Interviewer: What surface of the target does this binder cover?

Designer: A helical face and the neighbouring loop and strand of an SCP-2 sterol transfer family protein from Alphaproteobacteria. The binder is a nanobody. All structures and effects on binding here are a model's predictions, not measurements.

Interviewer: The target sequence is: MKELRCILFTDLEVLAAILDRRRKLNEPLPDGQVTGLRLEMSQGTRCTLLIDGGKHSLTIPEAELQAALLAHCMTKKVPLPAEADKSVYLIRGRATLMMTMNFNKSARLVSMVEERADSLPH

The starting nanobody is: DVQLVESGGGLVQAGGSLRLSCAASGFTGIIYKSYWGRQAPGKGREWVSDIEAEDGDTYYASSVKGRFTISRDNAKNTLYLQMNNLKPEDTALYYCVKSIDQGGSARLVWGQGTQVTVSS

Co-folded model of the target and the binder:
Amino acid sequence: MKELRCILFTDLEVLAAILDRRRKLNEPLPDGQVTGLRLEMSQGTRCTLLIDGGKHSLTIPEAELQAALLAHCMTKKVPLPAEADKSVYLIRGRATLMMTMNFNKSARLVSMVEERADSLPH
Amino acid sequence: DVQLVESGGGLVQAGGSLRLSCAASGFTGIIYKSYWGRQAPGKGREWVSDIEAEDGDTYYASSVKGRFTISRDNAKNTLYLQMNNLKPEDTALYYCVKSIDQGGSARLVWGQGTQVTVSS
Repeated sequence: MKELRCILFTDLEVLAAILDRRRKLNEPLPDGQVTGLRLEMSQGTRCTLLIDGGKHSLTIPEAELQAALLAHCMTKKVPLPAEADKSVYLIRGRATLMMTMNFNKSARLVSMVEERADSLPH
Repeated sequence: DVQLVESGGGLVQAGGSLRLSCAASGFTGIIYKSYWGRQAPGKGREWVSDIEAEDGDTYYASSVKGRFTISRDNAKNTLYLQMNNLKPEDTALYYCVKSIDQGGSARLVWGQGTQVTVSS
């Protein structure tokens, strides 16, 4: 049995999540004005900030994007189960955090049974 | 198109106060966050403060926390930065910044800035 949750982000939320994480890491503001945001799926999901009308760009690799979106969820108190497999995809042009929980994993089921076994000494 | 115009900068003695204003015009979309940033001579742009449009949550850089206050007046579409106990290291060009949705595209829009100079 599996559960799939999808959290869709607006481009504004993606931009804010990236900036908030960089702020927490004491990184400077982008050099120039962000005039656009482009999301791509080629080898992973990437976010490119277009700077000064596209004169320059700043590419946010998938790992940074995922970390930023996860941190944003934590700030908004969105549940993030530790056991869930998490990844970032594009769904209809929107950044999407996909969380898959597999309730049939033996290690998880064994842990729950062991806790009950401690309470019920069979 | 969205235009941001800052005002309220000037020359002030250390320990003094200034209030910066940012008037936004041409807005047709959603503002997610409003920010104050600054750029000192020979340095990169840095974060000063921000405020979320939806819930009013605020952030302050550690160098200004307790001295600066961000606020807004949504009826006037105006963002403020109250700066108290100013120090020479606060000397910079101060920018109003907004993250907006314009035509389904996320943008970070900057004003021209207002100069704050703090003399010792």

Numbering runs sequentially along each chain, with no antibody scheme. Is the first trial, S105M, a stronger binder, a weaker binder, or no change?

Designer: A weaker binder, by prediction, so the start remains the working design. S105, in the binder's CDR3 loop, only grazes target G36. With methionine there, the model cannot place the nanobody reliably. A long side chain may be hard to fit so near the target's strand.

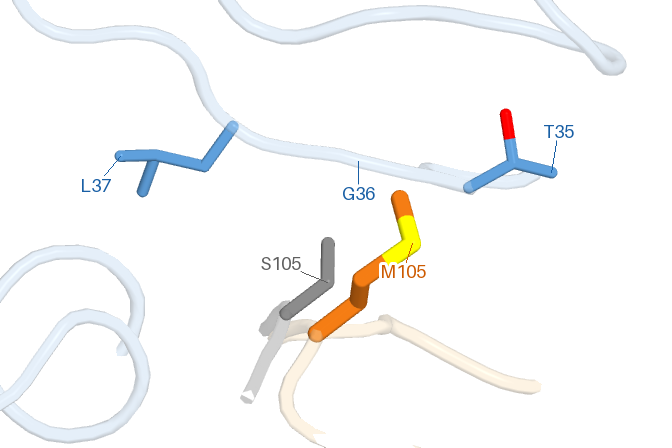
S105M near target T35, G36 and L37, with the old side chain gray, the new one orange and target residues blue. Throughout, dashed lines are the polar contacts of just the one model drawn; some don't hold up in repeat predictions, and the text doesn't count them.

Interviewer: What does R107M do to affinity?

Designer: It raises predicted affinity, and the replacement enters the working design. Arginine and methionine at this CDR3 position both rest against target T35, so the contacts alone don't explain the gain. Perhaps methionine offers similar packing without a charge that has no partner.

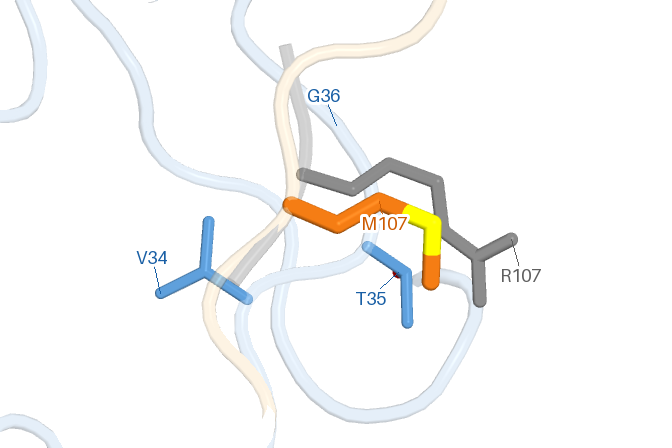
R107M beside target V34, T35 and G36.

Interviewer: Does binding get worse or better with Y32V?

Designer: Far worse, most likely, so tyrosine stays. Y32 in CDR1 lies against target L12, E13 and A16 and hydrogen-bonds to H72. The valine variant has no dependable binding arrangement, plausibly because valine lacks both the broad ring and the hydroxyl.

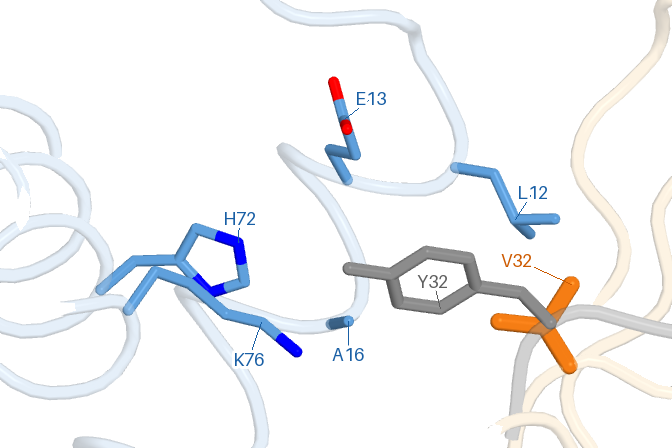
Y32V with target L12, E13, A16, H72 and K76.

Interviewer: What is the impact of V109E on binding strength?

Designer: Predicted strength decreases sharply, and valine is retained. V109 in CDR3 only brushes target Q33, yet glutamate leaves the complex uncertain. So slight a contact doesn't explain the loss, though a charge here might disturb the binder's L108 and W110, which hold the target's strand and loop.

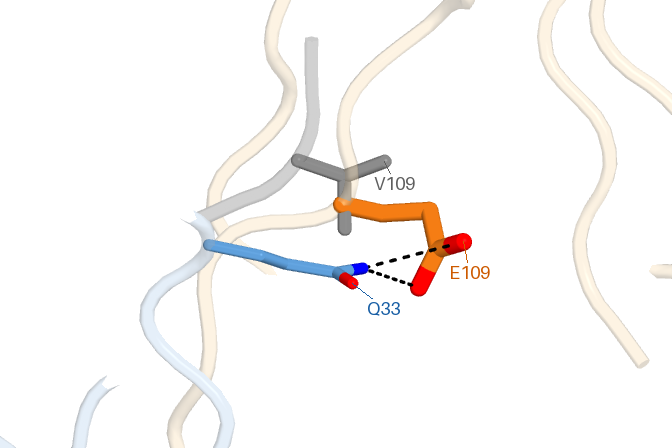
V109E next to target Q33.

Interviewer: How would you classify Y35A: stronger, weaker or unchanged?

Designer: Much weaker in the prediction, so it is set aside. The binder's Y35, in CDR1, lightly touches target A16, L19 and D20, and with alanine no clear placement emerges. The ring may fill space over the helix or support nearby binder side chains.

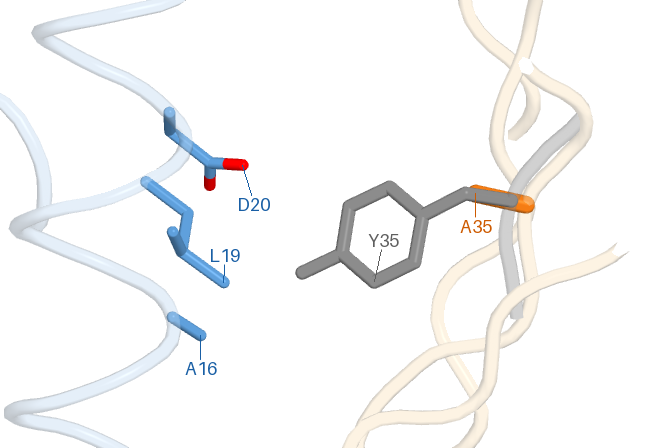
Y35A laid onto the earlier design's pose, with target A16, L19 and D20.

Interviewer: What happens to affinity with K33D?

Designer: It is expected to fall steeply, and lysine stays. K33 in CDR1 forms a salt bridge with target D20, although it also sits near the positive R23. Aspartate yields no trustworthy complex, probably because it turns the attraction to D20 into repulsion.

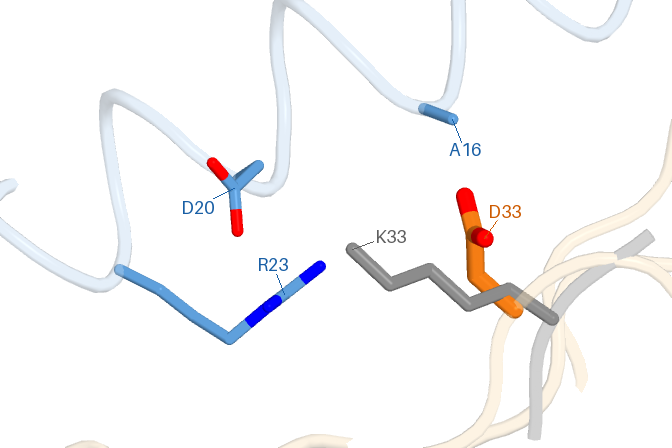
K33D with target A16, D20 and R23.

Interviewer: Is binding better or worse with D55W?

Designer: Much worse, the model suggests, so the working design is unchanged. D55 in CDR2 pairs with target K76, whereas the tryptophan variant cannot be positioned with confidence. The missing charge, the added bulk or both could be responsible.

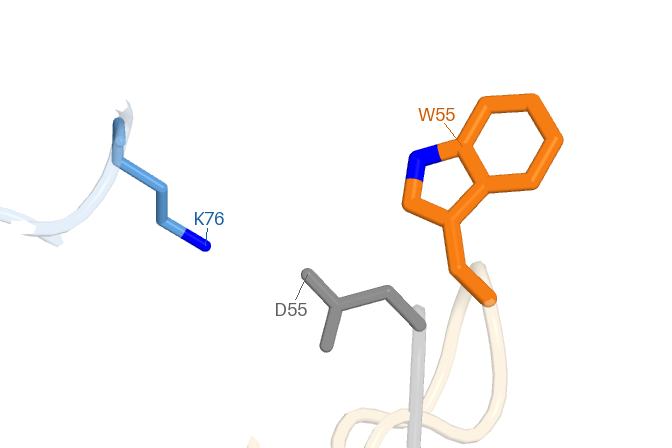
D55W near target K76.

Interviewer: How does S99L affect binding strength?

Designer: Computed strength increases, and S99L joins R107M in the working design. Serine at this CDR3 position scarcely reaches target L12 and L15. Leucine settles against both and against A16. This part of the helix is nonpolar, so covering it with a hydrophobic side chain is a likely source of the gain.

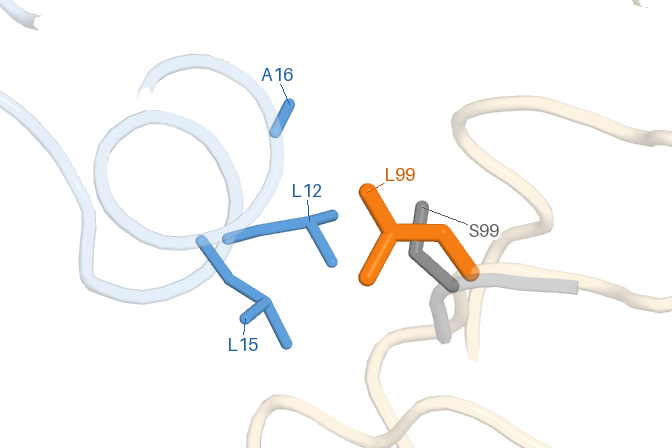
S99L with target L12, L15 and A16.

Interviewer: Where does A106G belong: stronger, weaker or no change?

Designer: Weaker, as modelled, so alanine is kept. A106 in CDR3 sits against target D11 and L12, while glycine just skims L12. Elsewhere, binder Y32 loses target E13, and binder M107 loses target T35. Binder D50 is no longer close to the like-charged target D20, but that apparently doesn't compensate. Glycine removes a methyl group and may also loosen the loop.

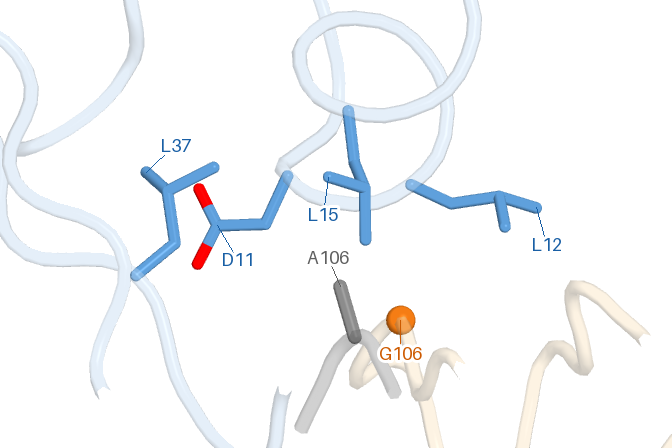
A106G with target D11, L12, L15 and L37.

Interviewer: What does M107Y do to affinity?

Designer: It reduces predicted affinity, and methionine remains. Tyrosine meets target T35 as methionine does, so the contacts give no clear reason. A rigid ring may suit this spot on the strand less well than an aliphatic chain.

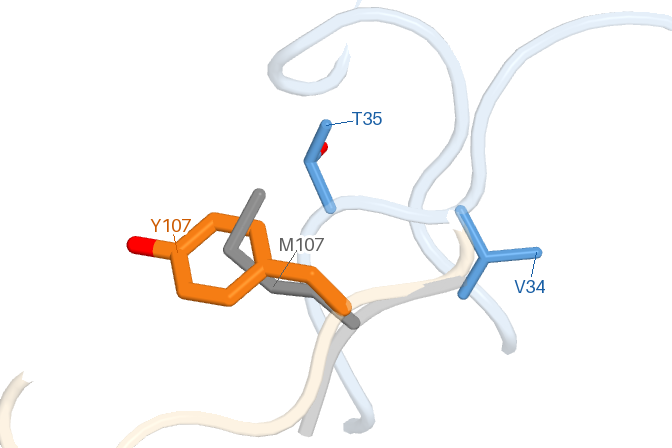
M107Y beside target V34 and T35.

Interviewer: Does L99F make binding worse or better?

Designer: Far worse, by prediction, so leucine stays. It fits against target L12, L15 and A16, while phenylalanine leaves the model unsure where the nanobody sits. Taken with serine, this suggests a size limit: the side chain should reach the helix, but an aromatic ring may crowd it.

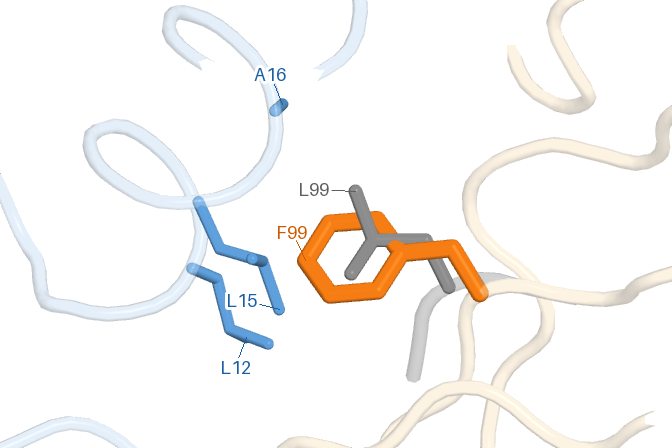
L99F with target L12, L15 and A16.

Interviewer: Identify the impact of V97Y on binding strength.

Designer: Modelled strength increases, and V97Y is carried forward. Valine, at the base of CDR3, has no consistent target contact, and tyrosine only grazes target L29. More changes nearby: binder Y35 gains a hydrogen bond to target D20, framework R45 gains one to the backbone of target L29, and binder L99 shifts from target L12 to L19. Meanwhile, binder W47 loses target L29, and binder Y59 loses target R23. I infer that the ring helps indirectly, by adjusting how the nanobody sits.

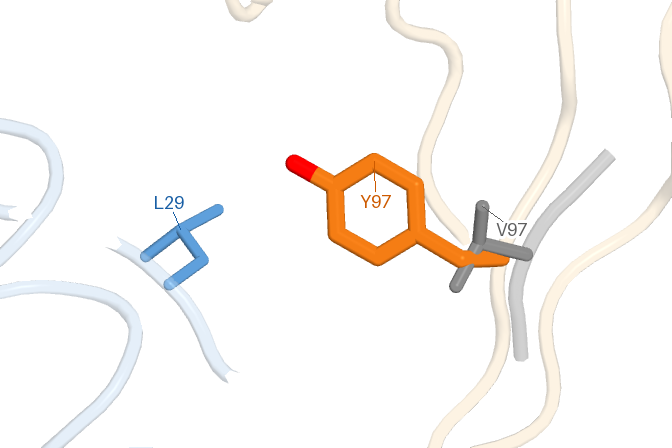
V97Y near target L29.

Interviewer: Is E52D stronger, weaker or no change?

Designer: Essentially no predicted change, so the working design keeps glutamate. Either acid at this CDR2 position forms a salt bridge with target K76. With aspartate, binder D55 also regains its pairing with K76, while binder R45 loses its hydrogen bonds to the backbone of target L29 and P30. Those changes may offset each other.

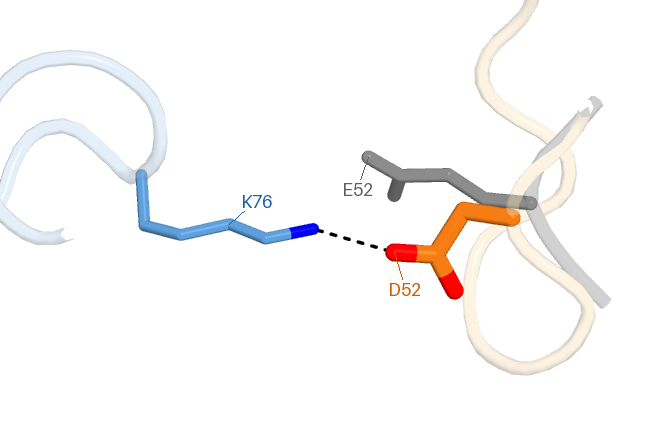
E52D near target K76.

Interviewer: With Y97 in place, what does M107Y do to affinity?

Designer: It again lowers computed affinity and is dropped. Contact with target T35 persists. Binder R45 gains a salt bridge with target D31 but loses its hydrogen bond to the P30 backbone. Binder L99 and L108 also lose their packing against target L19 and P30, respectively, so the new charge pair may not make up for a looser fit.

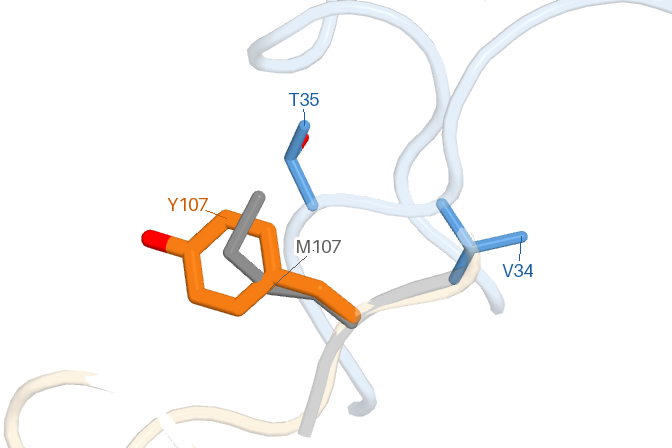
M107Y with target V34 and T35.

Interviewer: Does binding get better or worse with K33Y?

Designer: Much worse, most likely, and lysine is retained. Tyrosine rests on target A16, but the salt bridge to D20 is gone. Binder Y35 also loses its hydrogen bond to D20, and binder Y32 its contact with A16. Together with K33D, this suggests that a positive partner for D20 matters more than extra packing here.

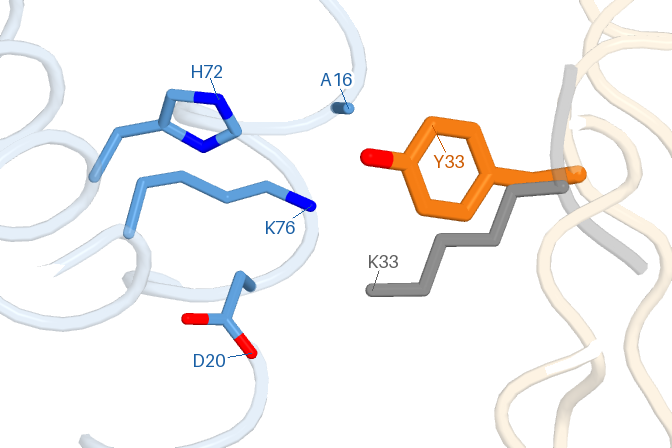
K33Y with target A16, D20, H72 and K76.

Interviewer: What effect does M107I have on binding strength?

Designer: Predicted strength is about the same, so methionine stays. Isoleucine also lies against target T35. Both are medium-sized and nonpolar, which may be what distinguishes them from arginine and tyrosine.

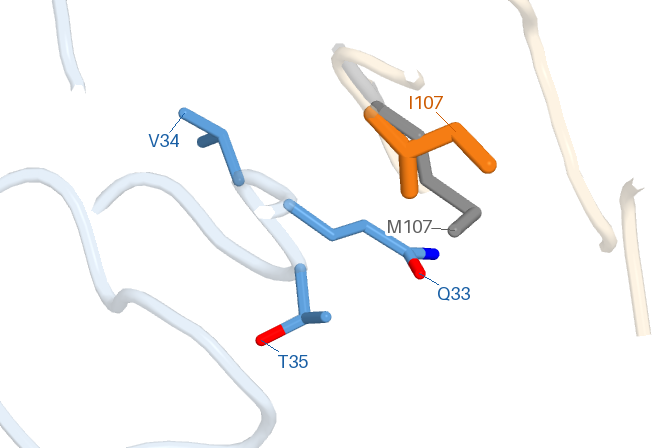
M107I beside target Q33, V34 and T35.

Interviewer: Which design comes out best overall?

Designer: The one carrying V97Y, S99L and R107M. It is predicted to bind far better than the start, and its interface is modelled with confidence. Its sequence is: DVQLVESGGGLVQAGGSLRLSCAASGFTGIIYKSYWGRQAPGKGREWVSDIEAEDGDTYYASSVKGRFTISRDNAKNTLYLQMNNLKPEDTALYYCYKLIDQGGSAMLVWGQGTQVTVSS

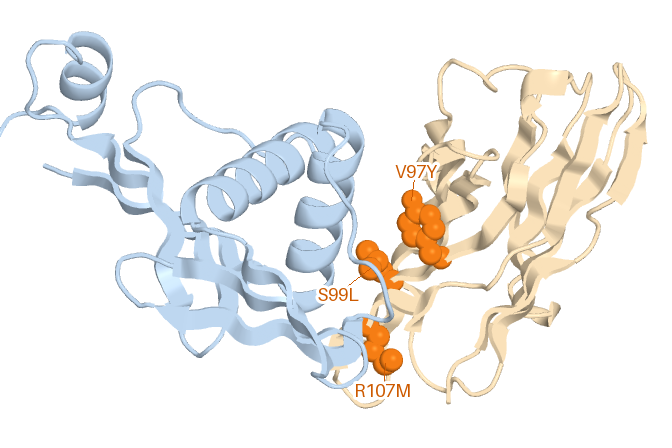
The whole final complex, with the target pale blue, the binder pale orange and the side chains that differ from the start as orange spheres.

Interviewer: What does this target want from a binder?

Designer: On the helix running through target L12, A16 and L19, the predictions favor well-fitted packing from the binder: an aromatic Y32, a leucine at 99 and a small alanine at 106. They also favor complementary polar groups, with binder K33 and Y35 meeting target D20, and acids at binder 52 and 55 near target K76. Either acid serves at 52.

Along the target's loop and strand, they favor a medium nonpolar side chain, methionine or isoleucine, at binder 107, and tyrosine over valine at 97. Binder L108 and W110 supply packing and backbone hydrogen bonds there, and R45 bonds to the loop's backbone, though no trial tests these directly.

The predictions argue against removing the positive charge at binder 33, shrinking 32, 35 or 106, and putting aromatic rings at 55, 99 or 107. They also disfavor methionine at 105 and glutamate at 109, so a position that hardly touches the target is not necessarily free to change.